Q: How can a binder grip a surface that mixes charged side chains, a hydrophobic patch and exposed strand backbone? That is the problem posed by this site on a General stress protein 17M-like domain-containing protein from Chloroflexota.

The target: MSTYQNPNPQQTPIVAGVFQSENQAKVAVDELRKHNFAHDQIGVAIPEKSQVDSLSQDFMKLGVPQQQASYYESEFNSGHIVVSVRPDGREGEAEHILRDSGGYDQGEKKMGEEPPMKNEGER

The starting nanobody: EVQLVESGGGLVQPGGSLRLSCAASGFTFSGYQMSWVRQAPGKGLEWVATIYQSGYIKDYVDSVKGRFTISRDNAKKSLYLQMNSLRAEDTAVYYCAKELRPDGEIDYRGQGTLVTVSS

Modelled complex:
Amino acid sequence: MSTYQNPNPQQTPIVAGVFQSENQAKVAVDELRKHNFAHDQIGVAIPEKSQVDSLSQDFMKLGVPQQQASYYESEFNSGHIVVSVRPDGREGEAEHILRDSGGYDQGEKKMGEEPPMKNEGER
Amino acid sequence: EVQLVESGGGLVQPGGSLRLSCAASGFTFSGYQMSWVRQAPGKGLEWVATIYQSGYIKDYVDSVKGRFTISRDNAKKSLYLQMNSLRAEDTAVYYCAKELRPDGEIDYRGQGTLVTVSS
């Protein structure tokens, strides 16, 4: 009988969203909890003016690649909030909740609300 | 070195109240989400509550909602848990914990303070 290990963070990478306000971040946290993501699957990084911060190191400790971790640190240092989730196999659901709550992410941008069609007159 | 020192536990009757305190040092306290976790005799750790950096966002395990209030004072580097309407099942050693920011896993915890709820 092989021992099933808890998913290593490297096998179930962190899913994150960037938020512009604590109110939006709170909505995201509340929705995640409502959909049975446990507290130890949810992190919130809120920038503070006087804090020396290496947020990317925290993400990298959990297996997030350096380039991605640097993006979250850059957004954080710009005054934005990062809500992150250890998805434990529920990556799509976590991402959907974060996006529906107003979050965005560099690597998985929802490009994509198409602008209204301007193609008048072509058939 | 990260240090977390809990206090305020004791013996209390069912329906009573206690206020736990945690003094933090060795890290930038205001930059981290913090939690209380507890361990009842013979049981595993149970998460109780988390408070995020500014104190605006708080979250609780369902069994304590409406009875417990987590709070923090960033200037005093202190975390608190106000426990009201205590029940026998709240008997446990309570630990203050510093969490990792990306997922709420415990990074450090203190030695704990014992709360006993008993007639």
């Amino acid at each position: 009988m092989s021992t099933y290990q808890n998913p290593n963070p490297q096998q179930t990478p962190i899913v994150a969203g960037v938020f512009q306000s604590e109110n939006q971040a709170k909505v995201a946290v509340d929705e995640l909890r409502k959909h049975n993501f446990a507290h130890d699957q949810i992190g919130v990084a809120i920038p503070e003016k006087s804090q020396v911060d290496s947020l990317s190191q925290d993400f990298m400790k959990l297996g997030v690649p350096q380039q991605q971790a640097s993006y979250y640190e850059s957004e954080f240092n710009s005054g934005h909030i990062v809500v992150s989730v250890r998805p434990d196999g529920r990556e799509g659901e976590a991402e959907h909740i974060l996006r529906d709550s107003g979050g965005y992410d560099q690597g998985e941008k929802k490009m994509g609300e198409e602008p209204p069609m301007k193609n008048e007159g072509e058939r | 070195e990260v240090q977390l020192v809990e206090s305020g536990g004791g013996l209390v009757q069912p329906g009573g109240s206690l206020r736990l305190s945690c003094a933090a040092s060795g890290f930038t306290f205001s930059g981290y989400q913090m939690s209380w976790v507890r361990q009842a005799p013979g049981k595993g750790l149970e998460w109780v509550a988390t408070i995020y950096q500014s104190g605006y966002i708080k979250d609780y395990v369902d069994s304590v909602k409406g009875r417990f209030t987590i709070s923090r004072d960033n200037a005093k580097k202190s975390l608190y848990l106000q426990m009201n309407s205590l029940r026998a099942e709240d008997t446990a050693v309570y630990y203050c914990a510093k969490e990792l920011r990306p997922d709420g896993e415990i990074d450090y915890r203190g030695q704990g303070t014992l709360v006993t709820v008993s007639s």

A: It must cover the nonpolar surface while finding partners for the polar groups it buries. Every structure here is modelled, and every binding outcome is computed from those models rather than measured. Numbering runs sequentially along each chain, not by an antibody scheme.

Q: Does binding get worse or better with Y52H, Y56I and R101L?

A: Worse, most likely. Binder Ile56 keeps only target Glu22, where tyrosine also reached Asn23 and Lys26. Binder Leu101 trades a salt bridge with target Asp58 for packing, while His52 still meets target Val44. Either loss could matter.

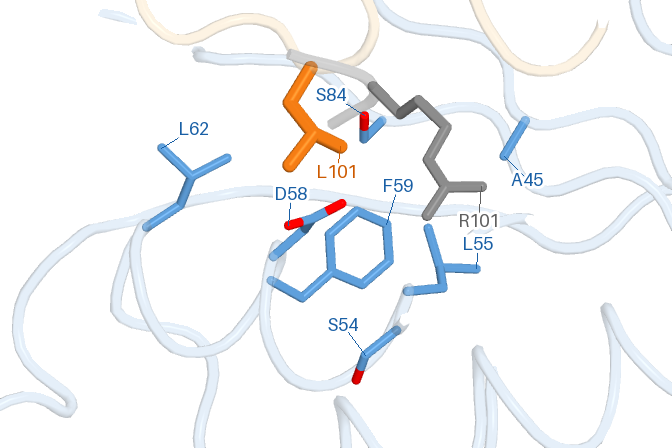
R101L near target Asp58, Phe59 and Leu62, with the old side chain gray, the new one orange and target residues blue. Here and below, any dashes link polar atoms that lie close in one sampled model; some don't hold up in repeat predictions, and the text doesn't count them.

Q: What's the likely effect of S30P, T50S and Y52N?

A: Likely a large loss in binding. In the current lead, Ser30 hydrogen-bonds to target Glu48, Thr50 grazes target His39, and Tyr52 rests against target Val44. The variant cannot be placed reliably, so the cause stays unclear.

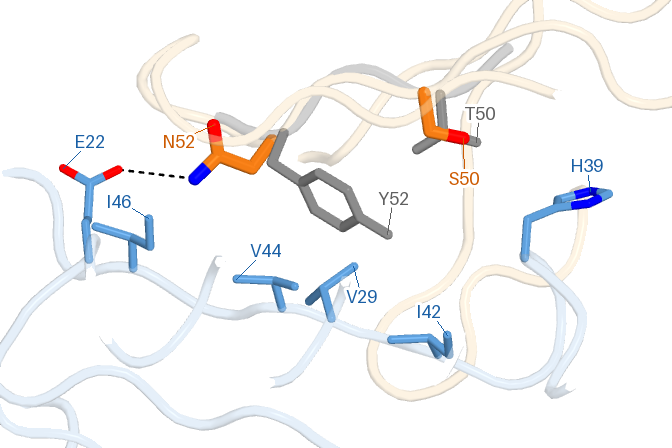
Y52N and T50S, with target His39, Ile42 and Val44.

Q: Good or bad for binding: Y56D?

A: Bad, by prediction. Tyr56, in the binder's CDR2 loop, lies against target Glu22, Asn23 and Lys26 and hydrogen-bonds to Asn23. Aspartate gives that up and brings a negative charge close to Glu22, probably adding repulsion.

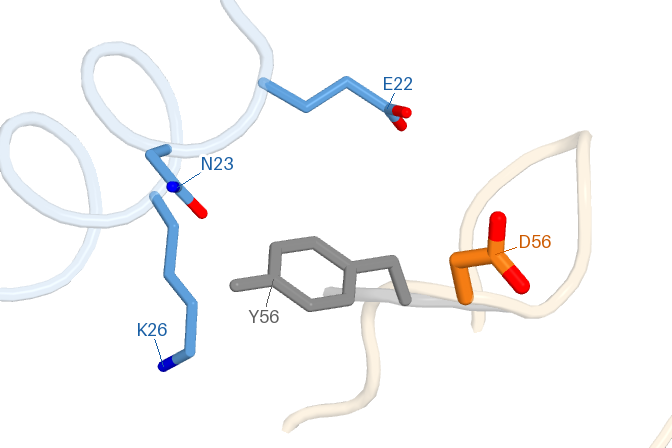
Y56D beside target Glu22, Asn23 and Lys26.

Q: True or false: the I57Q variant binds less tightly than the current lead.

A: True, it is predicted to bind less tightly. Binder Ile57 sits against target Ala25 and Lys26, whereas polar glutamine finds no lasting partner. Nearby hydrogen bonds to target Glu22 and Asn23 also vanish, suggesting that isoleucine steadies CDR2 on this helix.

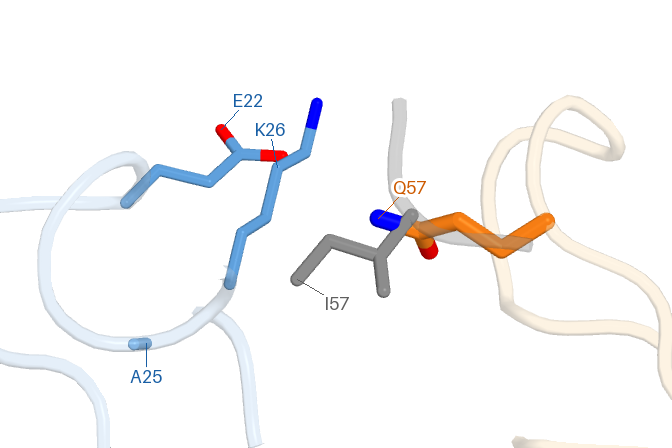
I57Q with target Glu22, Ala25 and Lys26.

Q: Are T50Q and G104F together expected to enhance or reduce affinity?

A: They are expected to reduce it greatly. Binder Thr50 and Gly104 both brush target His39, so larger residues may lack room. With no dependable model of the bound variant, that remains a guess.

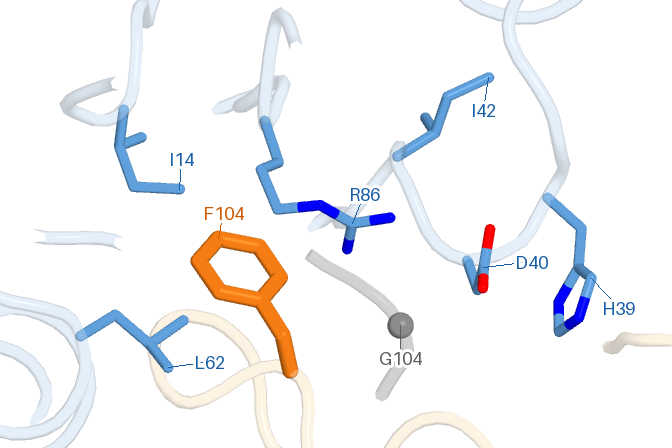
G104F laid onto the earlier design's pose, near target His39, Asp40 and Ile42.

Q: Is the variant with T28Q and P102Y an improvement over the current lead?

A: No, it's predicted to be on par. Binder Gln28 gains hydrogen bonds to target Glu48 and Gln51, and Tyr102 keeps proline's contacts with target Asp58, Phe59, Leu62 and Ser84. The added bonds bring no evident benefit, and the starting design remains the current lead.

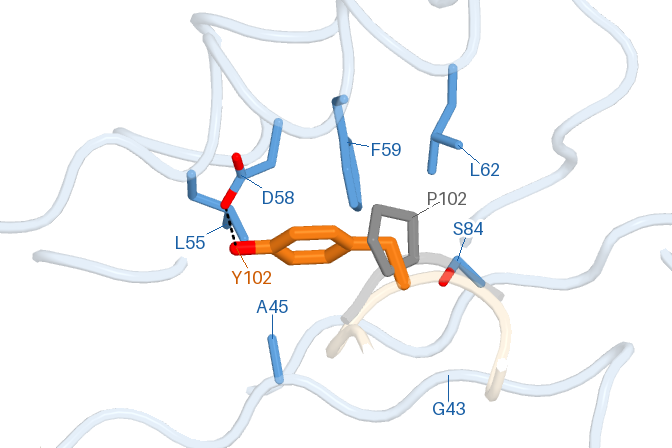
P102Y among target Asp58, Phe59, Leu62 and Ser84.

Q: Does binding get worse or better with Y32G, S54T and P102L?

A: Much better, most likely. Leu102, in the binder's CDR3 loop, adds target Leu55 to the patch that proline covered. Binder Thr54 keeps the hydrogen bond to target Glu22 and adds packing, while position 32 has no stable contact before or after. Fuller hydrophobic burial is a plausible reason, though no edit is isolated. All three carry forward.

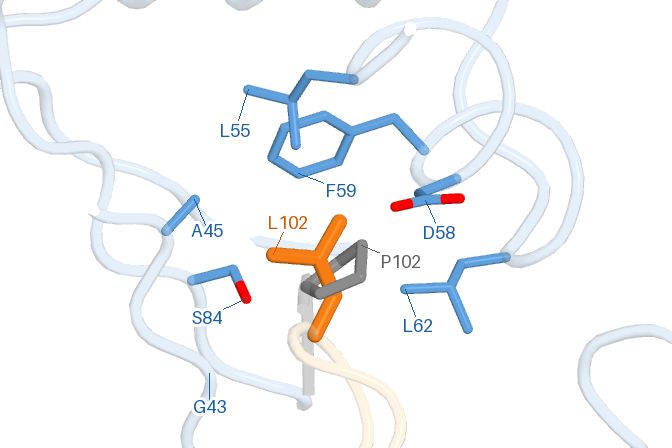
P102L with target Leu55, Phe59 and Leu62.

Q: What's the likely effect of E99D and L102G?

A: Likely a steep drop in binding. Glycine has no side chain to cover target Leu55, Asp58, Phe59 and Leu62. That probably matters more than binder position 99 losing its faint touch on target His39.

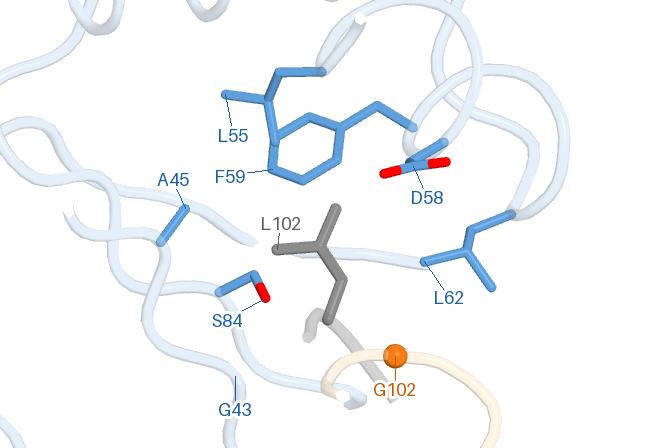
L102G with target Leu55, Asp58, Phe59 and Leu62.

Q: Good or bad for binding: Y56S with R101M?

A: Very bad, as modelled. Binder Ser56 hydrogen-bonds to target Glu22 but lacks the ring's packing. Binder Met101 touches target Ala45 and Val52, giving up arginine's salt bridges to target Asp53 and Asp58.

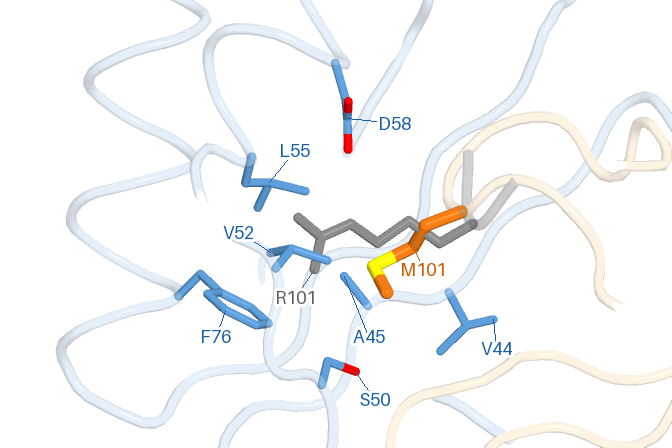
R101M near target Ala45, Val52 and Asp58.

Q: True or false: R101P weakens binding relative to the current lead.

A: True, according to the prediction. Proline only skims target Val44, Ala45 and Asp58. Losing arginine's salt bridges and its packing against target Leu55 is the probable cost.

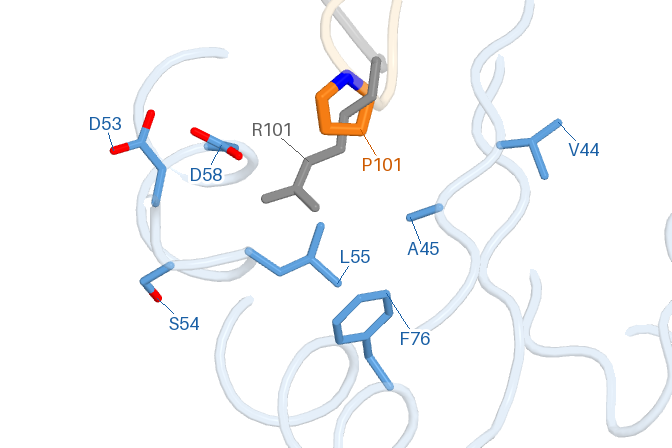
R101P with target Asp53, Leu55 and Asp58.

Q: Is the combination of Y52H, E99H and R101M expected to enhance or reduce affinity?

A: It is expected to do neither. Arginine's salt bridges go, but binder His52 keeps target Val44, His99 meets target Asp40, and new hydrogen bonds reach target Ile42 and Arg86. These gains may offset the loss. The current lead stays.

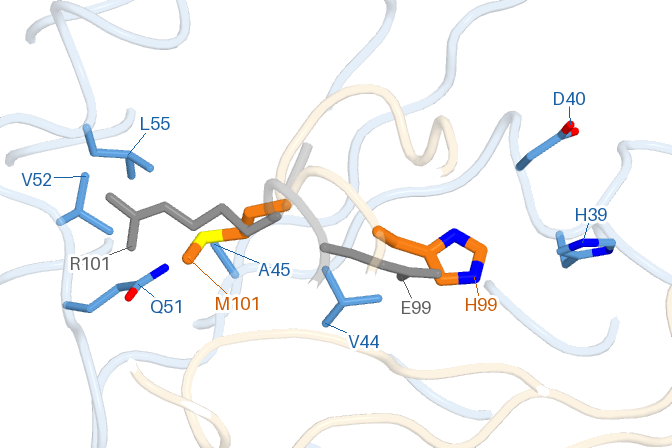
R101M and E99H, with target Asp40, Ala45 and Val52.

Q: Is Y56S alone an improvement over the current lead?

A: No, it's a predicted step backward. Serine's hydrogen bond to target Glu22 apparently cannot replace a ring lying across Glu22 and Lys26. The loss is smaller than when R101M accompanied it, suggesting that methionine carried its own cost there.

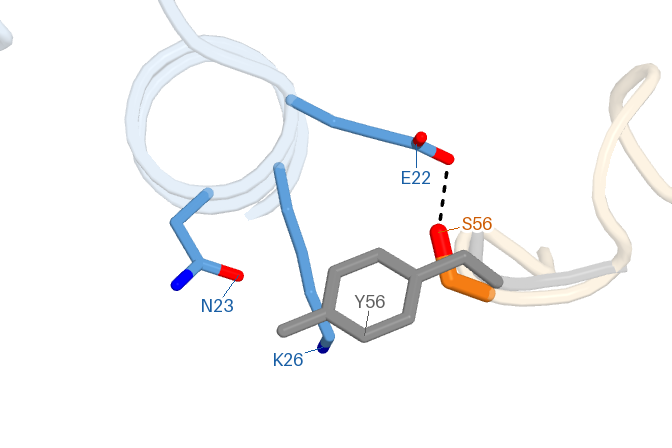
Y56S beside target Glu22, Asn23 and Lys26.

Q: Does binding get worse or better with R101H?

A: Worse, most likely. Histidine makes only glancing contacts. Shorter than arginine and mostly uncharged, it seems a poor partner for target Asp53 and Asp58.

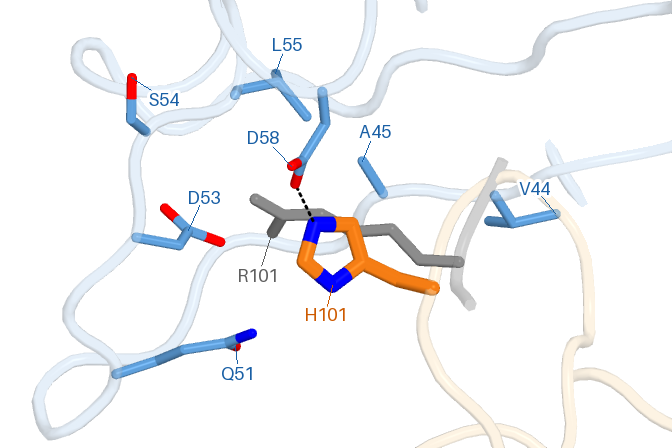
R101H near target Asp53, Leu55 and Asp58.

Q: What's the likely effect of G32Y and Y56F?

A: Likely a gain in binding. The binder's restored Tyr32 hydrogen-bonds to target Asp53, which loses its salt bridge with binder Arg101. Phe56 covers target Glu22, Asn23 and Lys26 without tyrosine's hydrogen bond, so that hydroxyl looks dispensable. Either edit could drive the gain, and both enter the current lead.

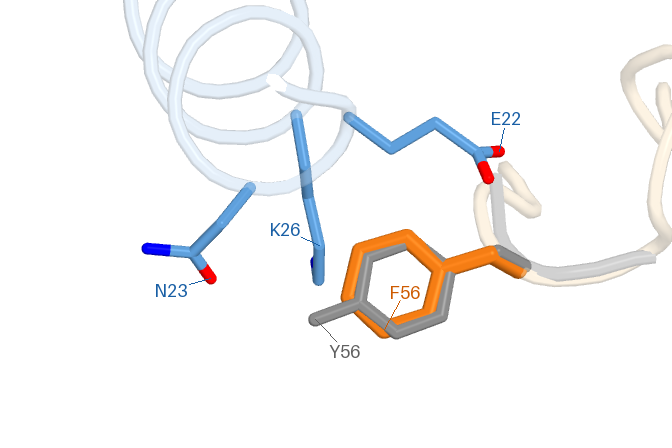
Y56F beside target Glu22, Asn23 and Lys26.

Q: Good or bad for binding: R101P on this current lead?

A: Predicted to be very bad. Here binder Arg101 pairs with target Asp58, leans on Leu55 and makes a backbone hydrogen bond with Val44. Proline has neither a charge nor a backbone NH, which may explain the size of the loss.

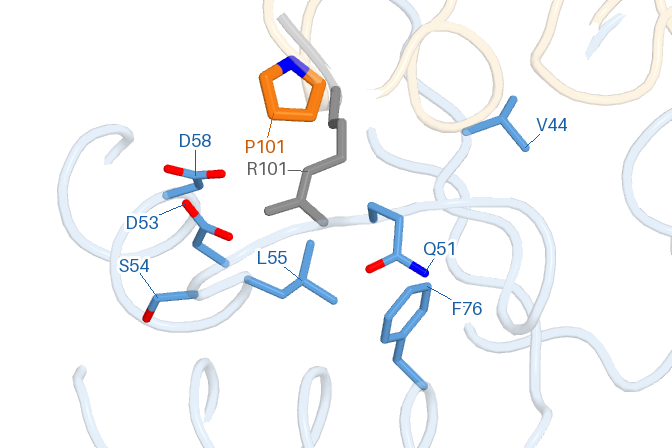
R101P with target Val44, Leu55 and Asp58.

Q: True or false: the Q33P variant binds less tightly than the current lead.

A: False; it is predicted to bind more tightly. Binder Gln33's hydrogen bonds to the backbone of target Ile42 and Val44 disappear, and proline hardly reaches Val44, so its own contacts don't explain the gain. Binder Thr50 and Glu99 now hydrogen-bond to target His39, perhaps because the interface settles differently. Q33P carries forward.

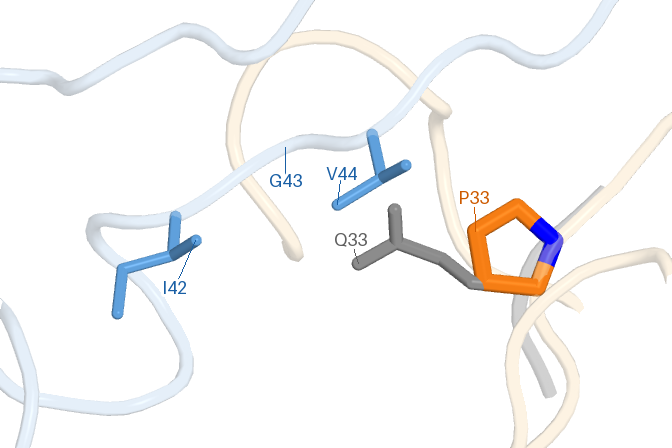
Q33P near target Ile42, Gly43 and Val44.

Q: Are S30H and L102W expected to enhance or reduce affinity?

A: They are expected to reduce it sharply. Binder His30 keeps the hydrogen bond to target Glu48, but Trp102 misses target Leu55, which leucine reached. Binder Arg101 also loses Leu55, and Tyr32 loses target Asp53. Tryptophan may be too bulky, though its effect isn't isolated.

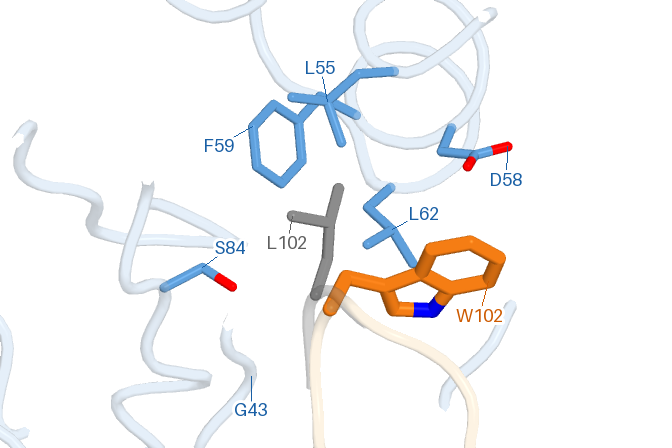
L102W with target Leu55, Phe59 and Leu62.

Q: Which design comes out best overall?

A: The one carrying Q33P, S54T, Y56F and P102L, with binder Tyr32 restored. It is predicted to bind far better than the start, and its interface is modelled with confidence.

Its sequence: EVQLVESGGGLVQPGGSLRLSCAASGFTFSGYPMSWVRQAPGKGLEWVATIYQTGFIKDYVDSVKGRFTISRDNAKKSLYLQMNSLRAEDTAVYYCAKELRLDGEIDYRGQGTLVTVSS

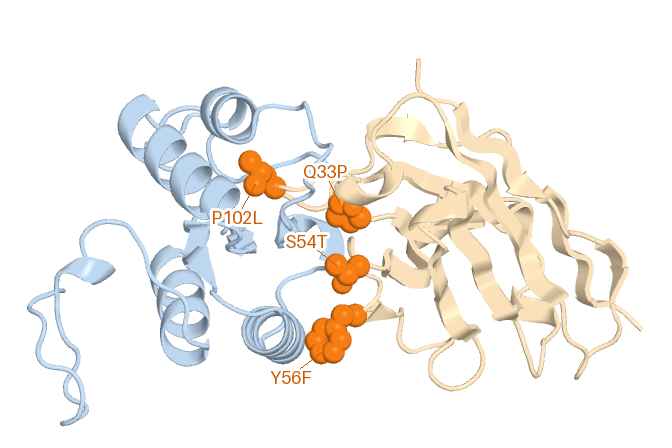
The final complex, with the target pale blue, the binder pale orange and side chains that differ from the start as orange spheres.

Q: What does this target want from a binder?

A: In CDR3, the predictions favor leucine at 102, against target Leu55, Phe59 and Leu62. They also favor arginine at 101, whose charge pairs with target Asp58 while its backbone bonds to target Val44. Methionine there breaks even only alongside Y52H and E99H.

In CDR2, they favor an aromatic ring at 56 and isoleucine at 57, lying along the target helix from Glu22 to Val29, with threonine at 54 hydrogen-bonding to target Glu22. In CDR1, proline is preferred to glutamine at 33, and the best design has Tyr32 reaching target Asp53.

They argue against aspartate or serine at 56, glutamine at 57, and proline or histidine at 101. Glycine or tryptophan at 102 and added bulk at 50 and 104 also look unfavorable, though that evidence comes only from combined edits.